# Side-chain preferences at an antibody interface with a DUF4325 protein

An arginine on a strand of the target, an archaeal DUF4325 domain-containing protein, was the most distinctive residue of the site. The starting antibody Fv surrounded it with aromatic rings, a glutamate and an arginine of its own. All structures and effects described here were computed by comparing predicted interfaces, and none was measured.

Target sequence: MITCQSETILSLRAQVSSNLALRYSADDLFDYINNLNESRIVLDFSGIESITRSFAHQYILNKSKSNKQIVECDVPINIKPMFELVERQHSNQRREAIIAI

Starting Fv: VH: EVQLVQSGAEVKKPGASVKVSCEASGYTLTSSFLNWVRQATGQGPEWMGWMNPKNGDTGYAQKFQGRVTLTGDTSISTAYMELSSLRSEDTAVYYCAREALDYGFLGVLYLDLWGRGTLVTVSS VL: DIVMTQSPSILSASVGDRVTITCRASQTIDYRLAWYQQKPAEAPKLLIYKASTLQSGVPSRFSGSGSGTEFTLTISSLQPDDFGIYYCQQRLPSQMNFGQGTKVEIK

Predicted structure:
């Protein structure tokens, strides 16, 4: 079955950069996302070449606080390990859902 | 005692409409999206669409675009699925189901709570 | 659209057997896969999400594995309560598709 409407696809490369380096870039991304009208946002990771721990950490934190349903697609294989590392550190801190205003 | 309580079985004639209700009990309706899935006898589940109770936003499966309307009324913690221009092929059990989000990276959307289903029979 | 293909369609096994059900996606879905169990006259019940994470309250004899295009559900020691139909399900941004189902019958 095909959903034919309501989901927004954002190119992460176009919205930020092919090299995801700065913590503030993750903040700017989520400021933009959180002001969209759509409830479900698809982030397209096509063309992303690199990521820093600082960006990945801030991304995960901001995602946990967002009221949007954010779904990542086309994530390059070389990017996944950084997110998995940061995700383990984040879950060990046992964050409450109320922080995700 | 978290549950989704659906309205009772319906019998309809071809060309009519049906509106099935789904009441959230034991959790806050607006905390998650609701999906509607139907299942004809002897067949697998068929996704119809999702609805965000917070703002009324929806996404419909292509097959049902133009015939299905998903709505909610947060004041009574209830979601609705309306299907118009009914045909005999629409005879099925209709489920509402709560969407859960894994907050991790590559978050996965899955249906963690289902109503018991509402049988809709379309016959002359 | 992404087609989800399960095998086998019907599986007959004895209590205590190790049972394996496979699900193939027509293109990669990473680990965006869930498994559901449906008993007669009941709604589907979530067993596993994220390909391998067991839902709360599901017996540990159930396990899932795989990523990309090929996934398995394993029941390590089949119990009488485990007969029914099993569905895999994927969720991409614009679609949600279920497999056609695998019926597990007790011999």
């Amino acid at each position: 079955m095909i959903t034919c409407q309501s989901e927004t696809i954002l190119s992460l490369r176009a919205q930020v950069s092919s090299n995801l380096a700065l913590r503030y870039s993750a903040d700017d991304l989520f400021d933009y996302i959180n002001n969209l009208n759509e409830s479900r946002i698809v982030l397209d990771f096509s063309g992303i070449e690199s990521i820093t721990r600082s960006f990945a950490h801030q991304y995960i934190l901001n995602k946990s606080k967002s009221n949007k349903q954010i779904v990542e697609c086309d994530v390059p294989i070389n990017i996944k390990p950084m997110f998995e590392l940061v995700e383990r550190q984040h879950s060990n801190q046992r964050r409450e859902a109320i922080i995700a205003i | 005692e978290v549950q989704l309580v659906q309205s009772g079985a319906e019998v309809k004639k071809p060309g009519a409409s049906v509106k099935v209700s789904c009441e959230a009990s034991g959790y806050t309706l607006t905390s998650s999206f609701l999906n509607w899935v139907r299942q004809a006898t002897g067949q697998g589940p068929e996704w119809m669409g999702w609805m965000n109770p917070k703002n009324g936003d929806t996404g419909y499966a292509q097959k049902f675009q133009g015939r299905v309307t998903l709505t909610g009324d947060t004041s009574i913690s209830t979601a609705y699925m309306e299907l118009s221009s009914l045909r005999s092929e629409d005879t099925a059990v209709y489920y509402c189901a709560r969407e859960a989000l894994d907050y991790g990276f590559l978050g996965v959307l899955y249906l963690d709570l289902w109503g018991r289903g509402t049988l809709v029979t379309v016959s002359s | 659209d992404i087609v989800m293909t399960q095998s086998p369609s019907i599986l007959s096994a004895s209590v205590g057997d190790r049972v394996t059900i496979t699900c193939r996606a027509s293109q990669t879905i990473d680990y965006r896969l869930a498994w559901y169990q449906q008993k007669p006259a009941e709604a589907p019940k979530l067993l596993i999400y994220k390909a391998s994470t067991l839902q709360s309250g599901v017996p540990s004899r159930f396990s899932g594995s795989g990523s990309g295009t090929e996934f398995t559900l394993t029941i390590s020691s089949l119990q009488p309560d485990d007969f029914g139909i099993y569905y895999c399900q994927q969720r991409l941004p614009s679609q949600m598709n279920f497999g056609q189902g695998t019926k597990v019958e007790i011999k």

Residues were numbered sequentially along each chain. The arginine, target R40, lay against heavy-chain F33 and W50 and formed a salt bridge with heavy-chain E99, while CDR-H2 hydrogen-bonded to neighbouring target S39. Each candidate was made from, and compared with, the best design so far, termed the template.

## The CDR3 loops and the target strands

For heavy-chain Y103S, in CDR-H3, the model expected binding to hold. The tyrosine had no stable partner and the serine only grazed target K63, so the ring appeared dispensable. A new backbone hydrogen bond from heavy-chain G107 to target E72 brought no evident benefit, and the template was unchanged.

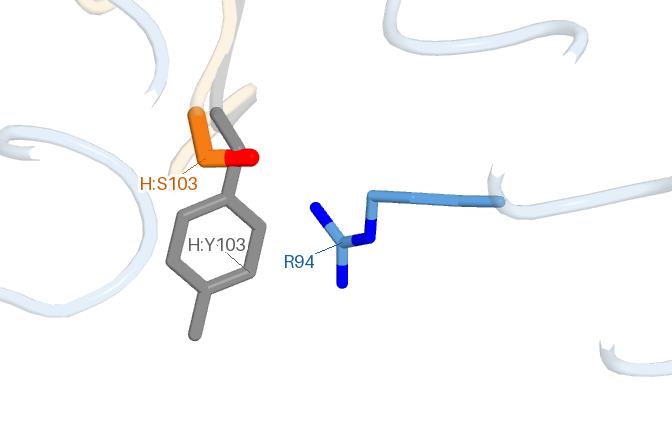
Heavy-chain Y103S with target R94, showing the old side chain in gray, the new one in orange and the target in blue. In every panel, a dashed line is a polar contact in that particular model; the text goes by what most predictions agree on, which may be fewer bonds.

With heavy-chain G107S and light-chain R91N together, the predicted grip on the target tightened. The CDR-H3 glycine had only brushed target K63 and E72. In a shifted pose, the serine hydrogen-bonded to target K63 and the I70 backbone, rested against V71, and bonded to E72 through its own backbone. The CDR-L3 asparagine made no lasting contact, giving up a salt bridge to target E7 but removing a positive charge near target R40. Either the added bonds or the relief of repulsion could have helped, and both replacements entered the template.

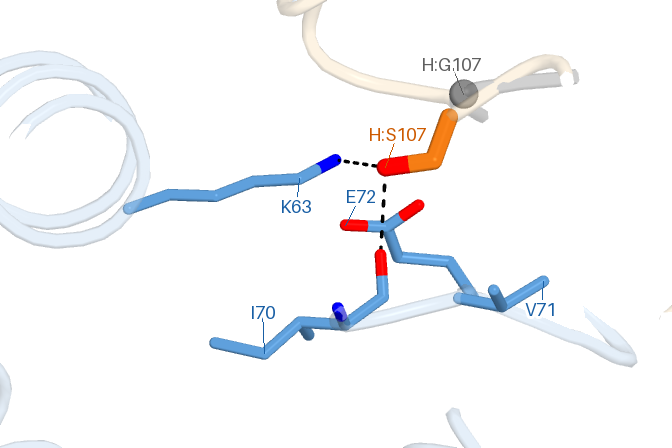
Heavy-chain G107S with target K63, I70, V71 and E72.

As for heavy-chain E99T with light-chain L92D, the antibody ended up binding worse in the model. The glutamate had paired with target R40 and hydrogen-bonded to Q69, whereas the short, neutral threonine scarcely reached Q69. The CDR-L3 aspartate merely skirted target I2 and T3. The pose moved, giving light-chain P93 a backbone bond to target R40 but separating heavy-chain F33 from that arginine and heavy-chain S107 from target V71. The lost salt bridge was a plausible, though not isolated, cause, and the candidate was discarded.

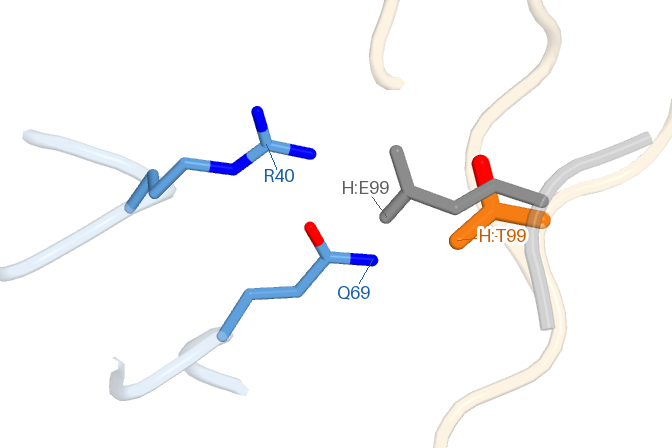
Heavy-chain E99T with target R40 and Q69.

Heavy-chain E99W left the antibody a far weaker predicted binder. The complex could no longer be modelled reliably, so the contacts of the tryptophan were unknown. Like threonine, it lacked a charge to complement target R40, and its bulk may have added crowding. The glutamate was retained.

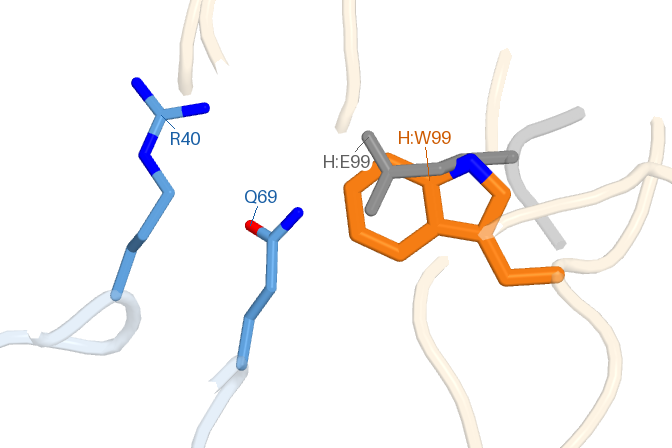
Heavy-chain E99W with target R40 and Q69.

## The light-chain edge and CDR-H1

Compared with the template, the candidate carrying light-chain T28V showed essentially no change in predicted affinity. Neither residue at this CDR-L1 position engaged the target consistently, so exchanging a hydroxyl for a methyl group presumably disturbed little. The replacement was not kept.

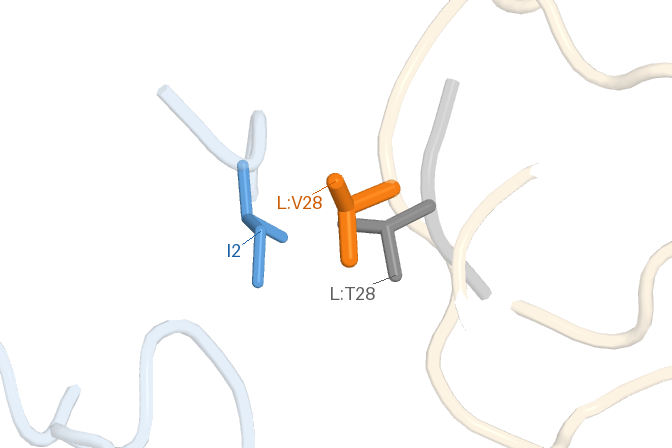
Light-chain T28V with target I2.

For heavy-chain F33Y with heavy-chain L109V, binding was expected to fall. The CDR-H1 phenylalanine had lain against target S39, R40 and Q69; tyrosine kept the R40 and Q69 contacts and hydrogen-bonded to the S39 backbone. In CDR-H3, the shorter valine lost the leucine's faint contact with target V71, and heavy-chain S107 also ceased to pack there, although light-chain T28 now met target I2. Looser packing along the strand may have outweighed the gains, but the two replacements could not be separated. Neither was adopted.

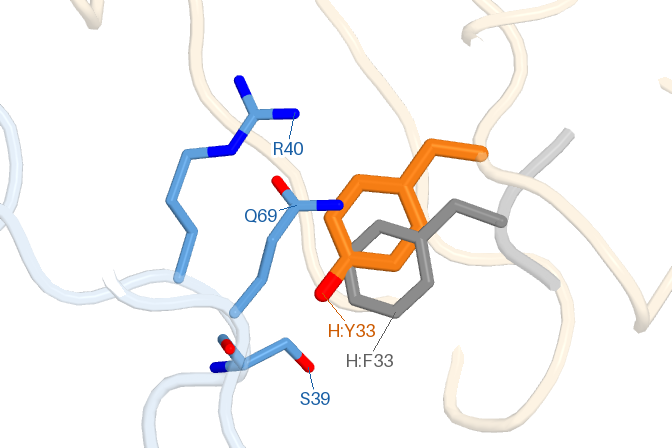
Heavy-chain F33Y with target S39, R40 and Q69.

The modelled grip of the light-chain Q27T candidate neither tightened nor loosened. This CDR-L1 position traded a glancing contact with target I2 for one with M1, while light-chain T28 settled against target I2. Such adjustments at the target's N terminus seemed to matter little, and the template stood.

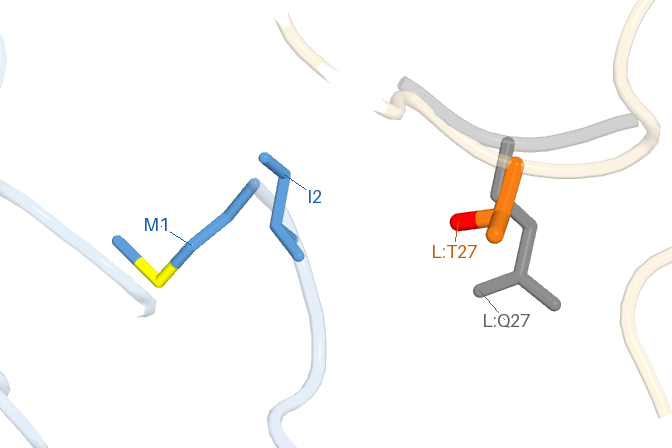
Light-chain Q27T with target M1 and I2.

With light-chain L92F, the antibody was predicted to bind about as well as before. The leucine had lightly touched target C4, and the larger ring did little more at T3 and C4, suggesting that it found no pocket to fill. Light-chain S94 gained a contact with target S6, but the candidate was not carried forward.

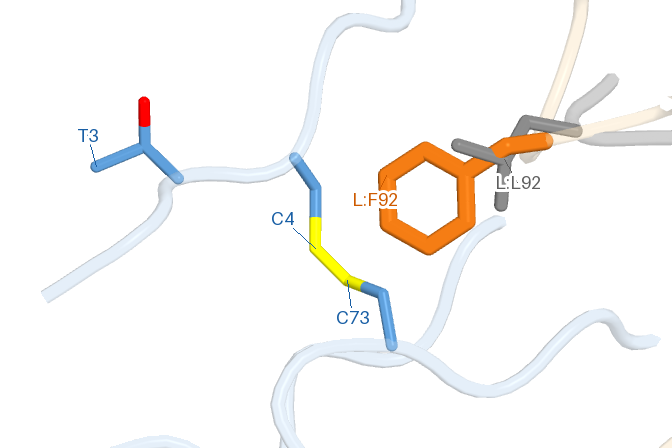
Light-chain L92F with target T3, C4 and C73.

## The heavy-chain aromatics and their neighbours

Heavy-chain W50L and L106V together made the antibody a much weaker binder in the prediction. The CDR-H2 tryptophan had covered target S39 and R40, whereas the CDR-H3 leucine had only skimmed target K63, E72 and V75. Losing a broad ring beside the arginine was a reasonable explanation, but no dependable pose emerged to support it. Both replacements were dropped.

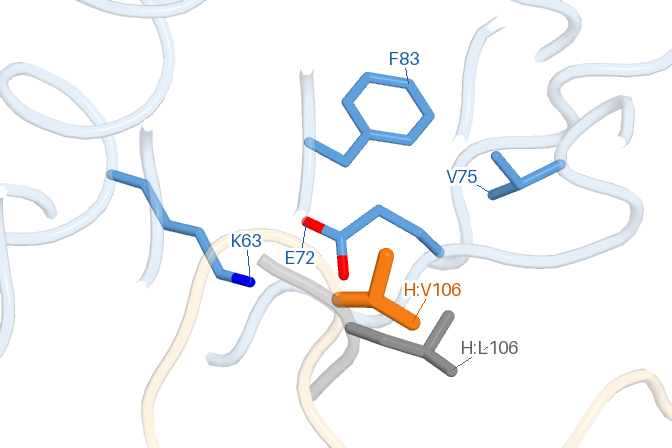
Heavy-chain L106V with target K63, E72, V75 and F83.

Relative to the template, the candidate carrying heavy-chain E99Y and light-chain Y31F showed a large loss of computed affinity. It could not be placed with confidence and was set aside. The original CDR-L1 tyrosine had made only marginal contact with target E87, whereas the glutamate had held target R40 and Q69. Although the second replacement confounded the result, it agreed with those for threonine and tryptophan, which had also removed the negative charge.

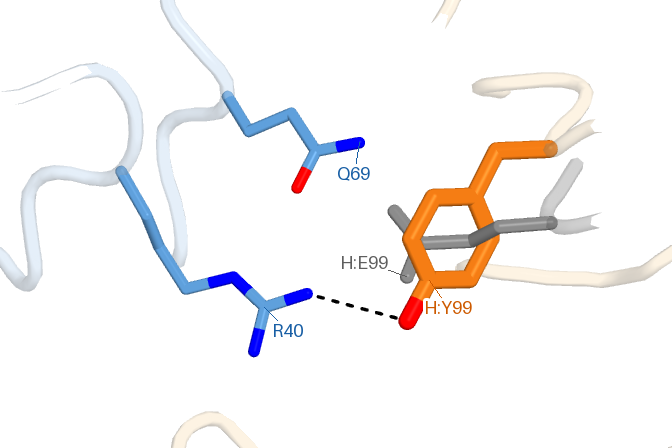
Heavy-chain E99Y with target R40 and Q69.

For heavy-chain N55S and F105H, the model expected binding to decline. The CDR-H2 serine preserved the hydrogen bond to target S39. The CDR-H3 phenylalanine had occupied a largely hydrophobic patch formed by target F45, Y59, E72, V75 and F83. Histidine kept a backbone bond to target K63 but lay against F83, E84 and E87. Meanwhile heavy-chain L106 gained packing with target V75, and heavy-chain S107 lost it with target V71. The more polar ring probably suited the patch less well, and the template was retained.

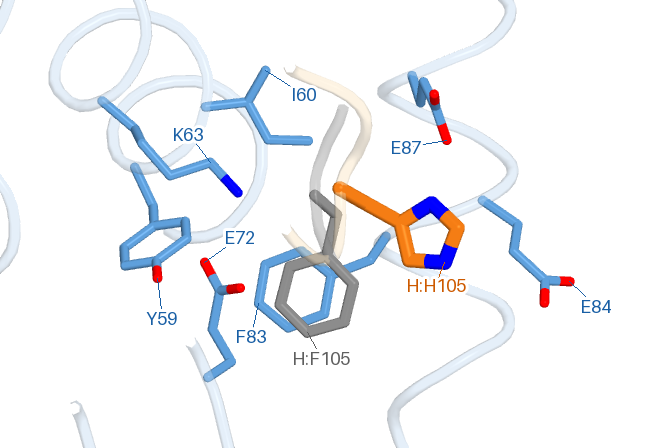
Heavy-chain F105H with target Y59, K63, E72, F83, E84 and E87.

The predicted grip of the candidate with heavy-chain G104F and F105D loosened sharply. Both original residues had bonded to target K63 through their backbones, and no trustworthy arrangement was found after the change. Replacing glycine may have restricted the loop, while aspartate would have brought a charge to the hydrophobic patch, close to acidic target E72. The pair was rejected.

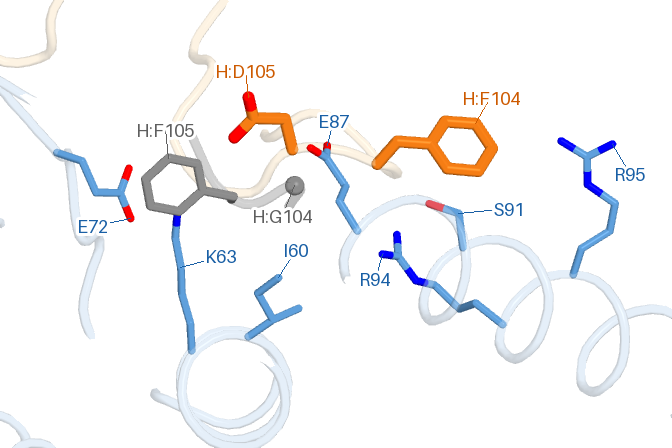
Heavy-chain G104F and F105D, laid onto the template's pose, with target I60, K63, E72 and E87 among the residues drawn.

As for heavy-chain F33E with heavy-chain D57T, the antibody ended up binding far worse in the model. The first replacement removed the ring beside target S39, R40 and Q69, and the second removed a CDR-H2 carboxylate bonded to the side chain and backbone of target S39. The binding geometry became too uncertain to apportion the loss. An extra acid near target R40 evidently did not compensate, and neither replacement was kept.

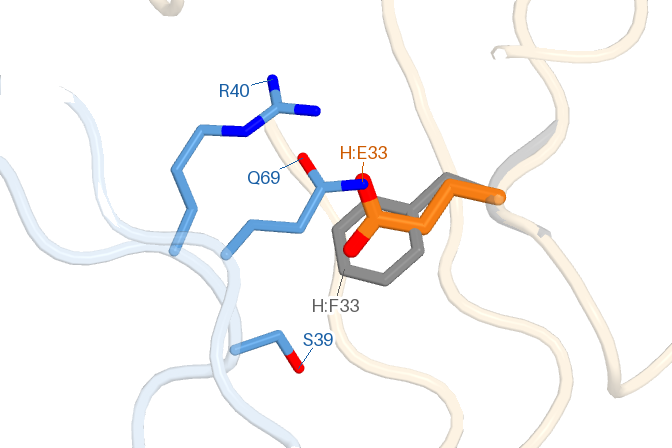
Heavy-chain F33E, laid onto the template's pose, with target S39, R40 and Q69.

## The polar contacts of CDR-H2 and CDR-H3

Heavy-chain N55R and Y103S left the antibody a stronger predicted binder, and this candidate became the template. The arginine kept the bond to target S39 and also reached the N37 backbone, although it approached the like-charged K68 and heavy-chain W50 lost its packing with target S39. The serine retained only a slight contact with target K63, where tyrosine had also brushed S64 and R94. Because heavy-chain Y103S alone had been neutral, the arginine was the likelier contributor, but that comparison involved an earlier template.

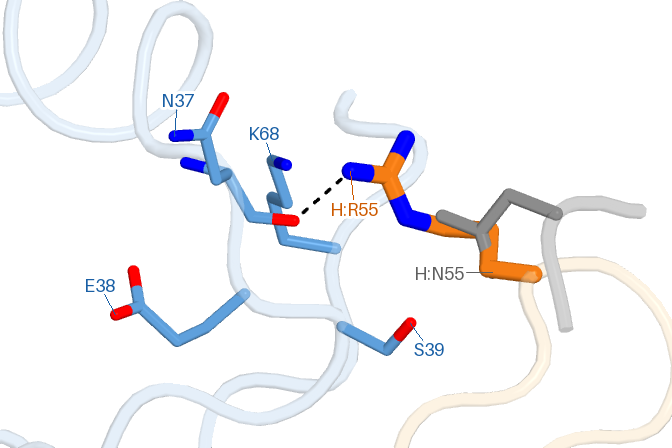
Heavy-chain N55R with target N37, E38, S39 and K68.

Against this template, the candidate carrying heavy-chain S107V showed a loss of predicted affinity. The serine's hydrogen bonds to target K63, I70 and E72, and its packing with V71, all faded to weak contacts. Valine lacked the hydroxyl, and its branched side chain may have held the loop away from the strand. Serine was retained.

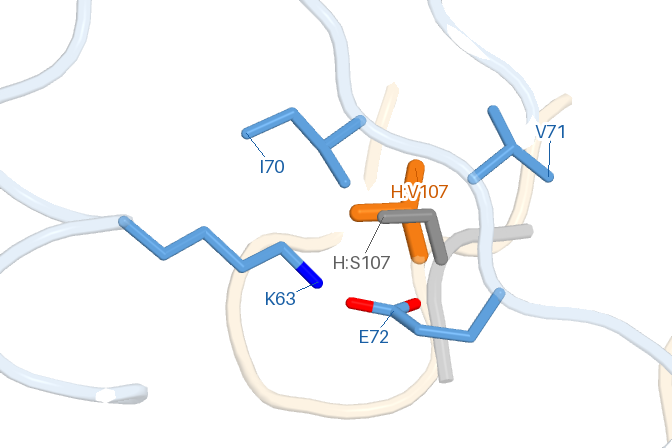
Heavy-chain S107V with target K63, I70, V71 and E72.

For heavy-chain L101Y, binding was expected to rise. Like the leucine at this CDR-H3 position, tyrosine rested against target Q69, but it also hydrogen-bonded to the backbone of target I70. The gain probably came from adding a polar contact without sacrificing packing. The replacement joined the template.

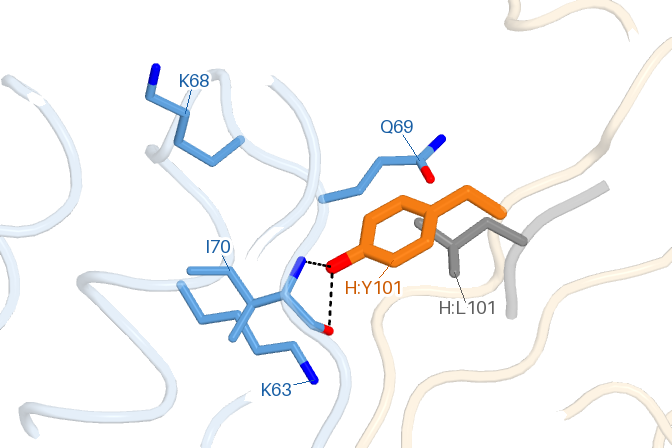
Heavy-chain L101Y with target K63, K68, Q69 and I70.

With heavy-chain F105L and S107E, the modelled grip loosened greatly, and no credible pose remained. Leucine may have filled the patch around target Y59 and F83 less completely than phenylalanine. Glutamate was probably too long to reproduce the serine's bonds, and it brought a negative charge near target E72. The effects could not be disentangled, and the template was unchanged.

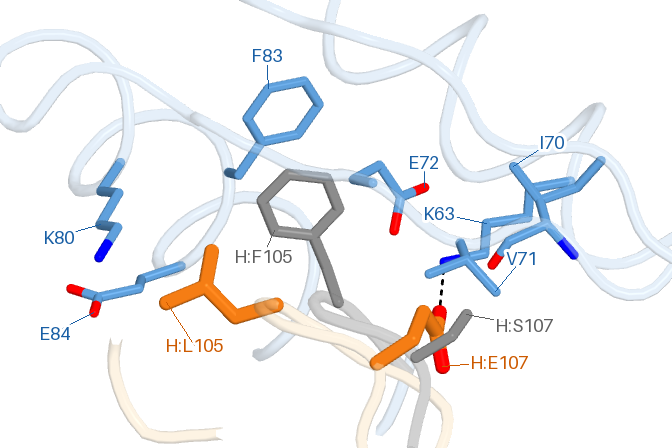
Heavy-chain F105L and S107E with target K63, I70, V71, E72, K80, F83 and E84.

## The interface as a whole

The best design carried heavy-chain N55R, L101Y, Y103S and G107S with light-chain R91N. It was predicted to bind far better than the starting Fv, although its interface was modelled with only moderate confidence.

Final Fv: VH: EVQLVQSGAEVKKPGASVKVSCEASGYTLTSSFLNWVRQATGQGPEWMGWMNPKRGDTGYAQKFQGRVTLTGDTSISTAYMELSSLRSEDTAVYYCAREAYDSGFLSVLYLDLWGRGTLVTVSS VL: DIVMTQSPSILSASVGDRVTITCRASQTIDYRLAWYQQKPAEAPKLLIYKASTLQSGVPSRFSGSGSGTEFTLTISSLQPDDFGIYYCQQNLPSQMNFGQGTKVEIK

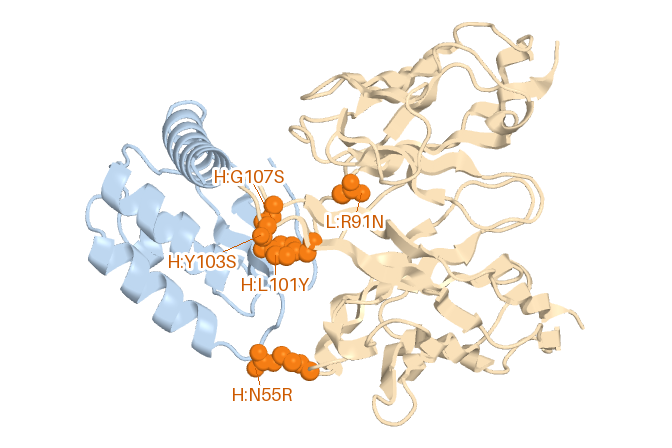
The final complex, with the target in pale blue, the antibody in pale orange and side chains that differ from the start as orange spheres.

The predictions favored an interface carried mainly by the heavy chain. Around target S39, R40 and Q69, they favored the acid of heavy-chain E99, the rings of heavy-chain F33 and W50, and hydrogen bonds from heavy-chain N52 and D57. Along the strand from target Q69 to E72, they favored hydroxyl-bearing side chains able to reach the backbone: tyrosine at heavy-chain 101 and the small serine at heavy-chain 107. The patch around target Y59 and F83 was best served by phenylalanine at heavy-chain 105.

Support for heavy-chain F33, W50, D57 and F105 came only from paired replacements, as did that for a neutral residue at light-chain 91 and arginine at heavy-chain 55, whose hydrogen bonds did not persist in the final model. Single replacements at light-chain 27, 28 and 92 and heavy-chain 103 made little difference. The predictions argued against removing the acid that faced target R40, making the contacting aromatic residues smaller or charged, and placing a larger side chain at heavy-chain 107.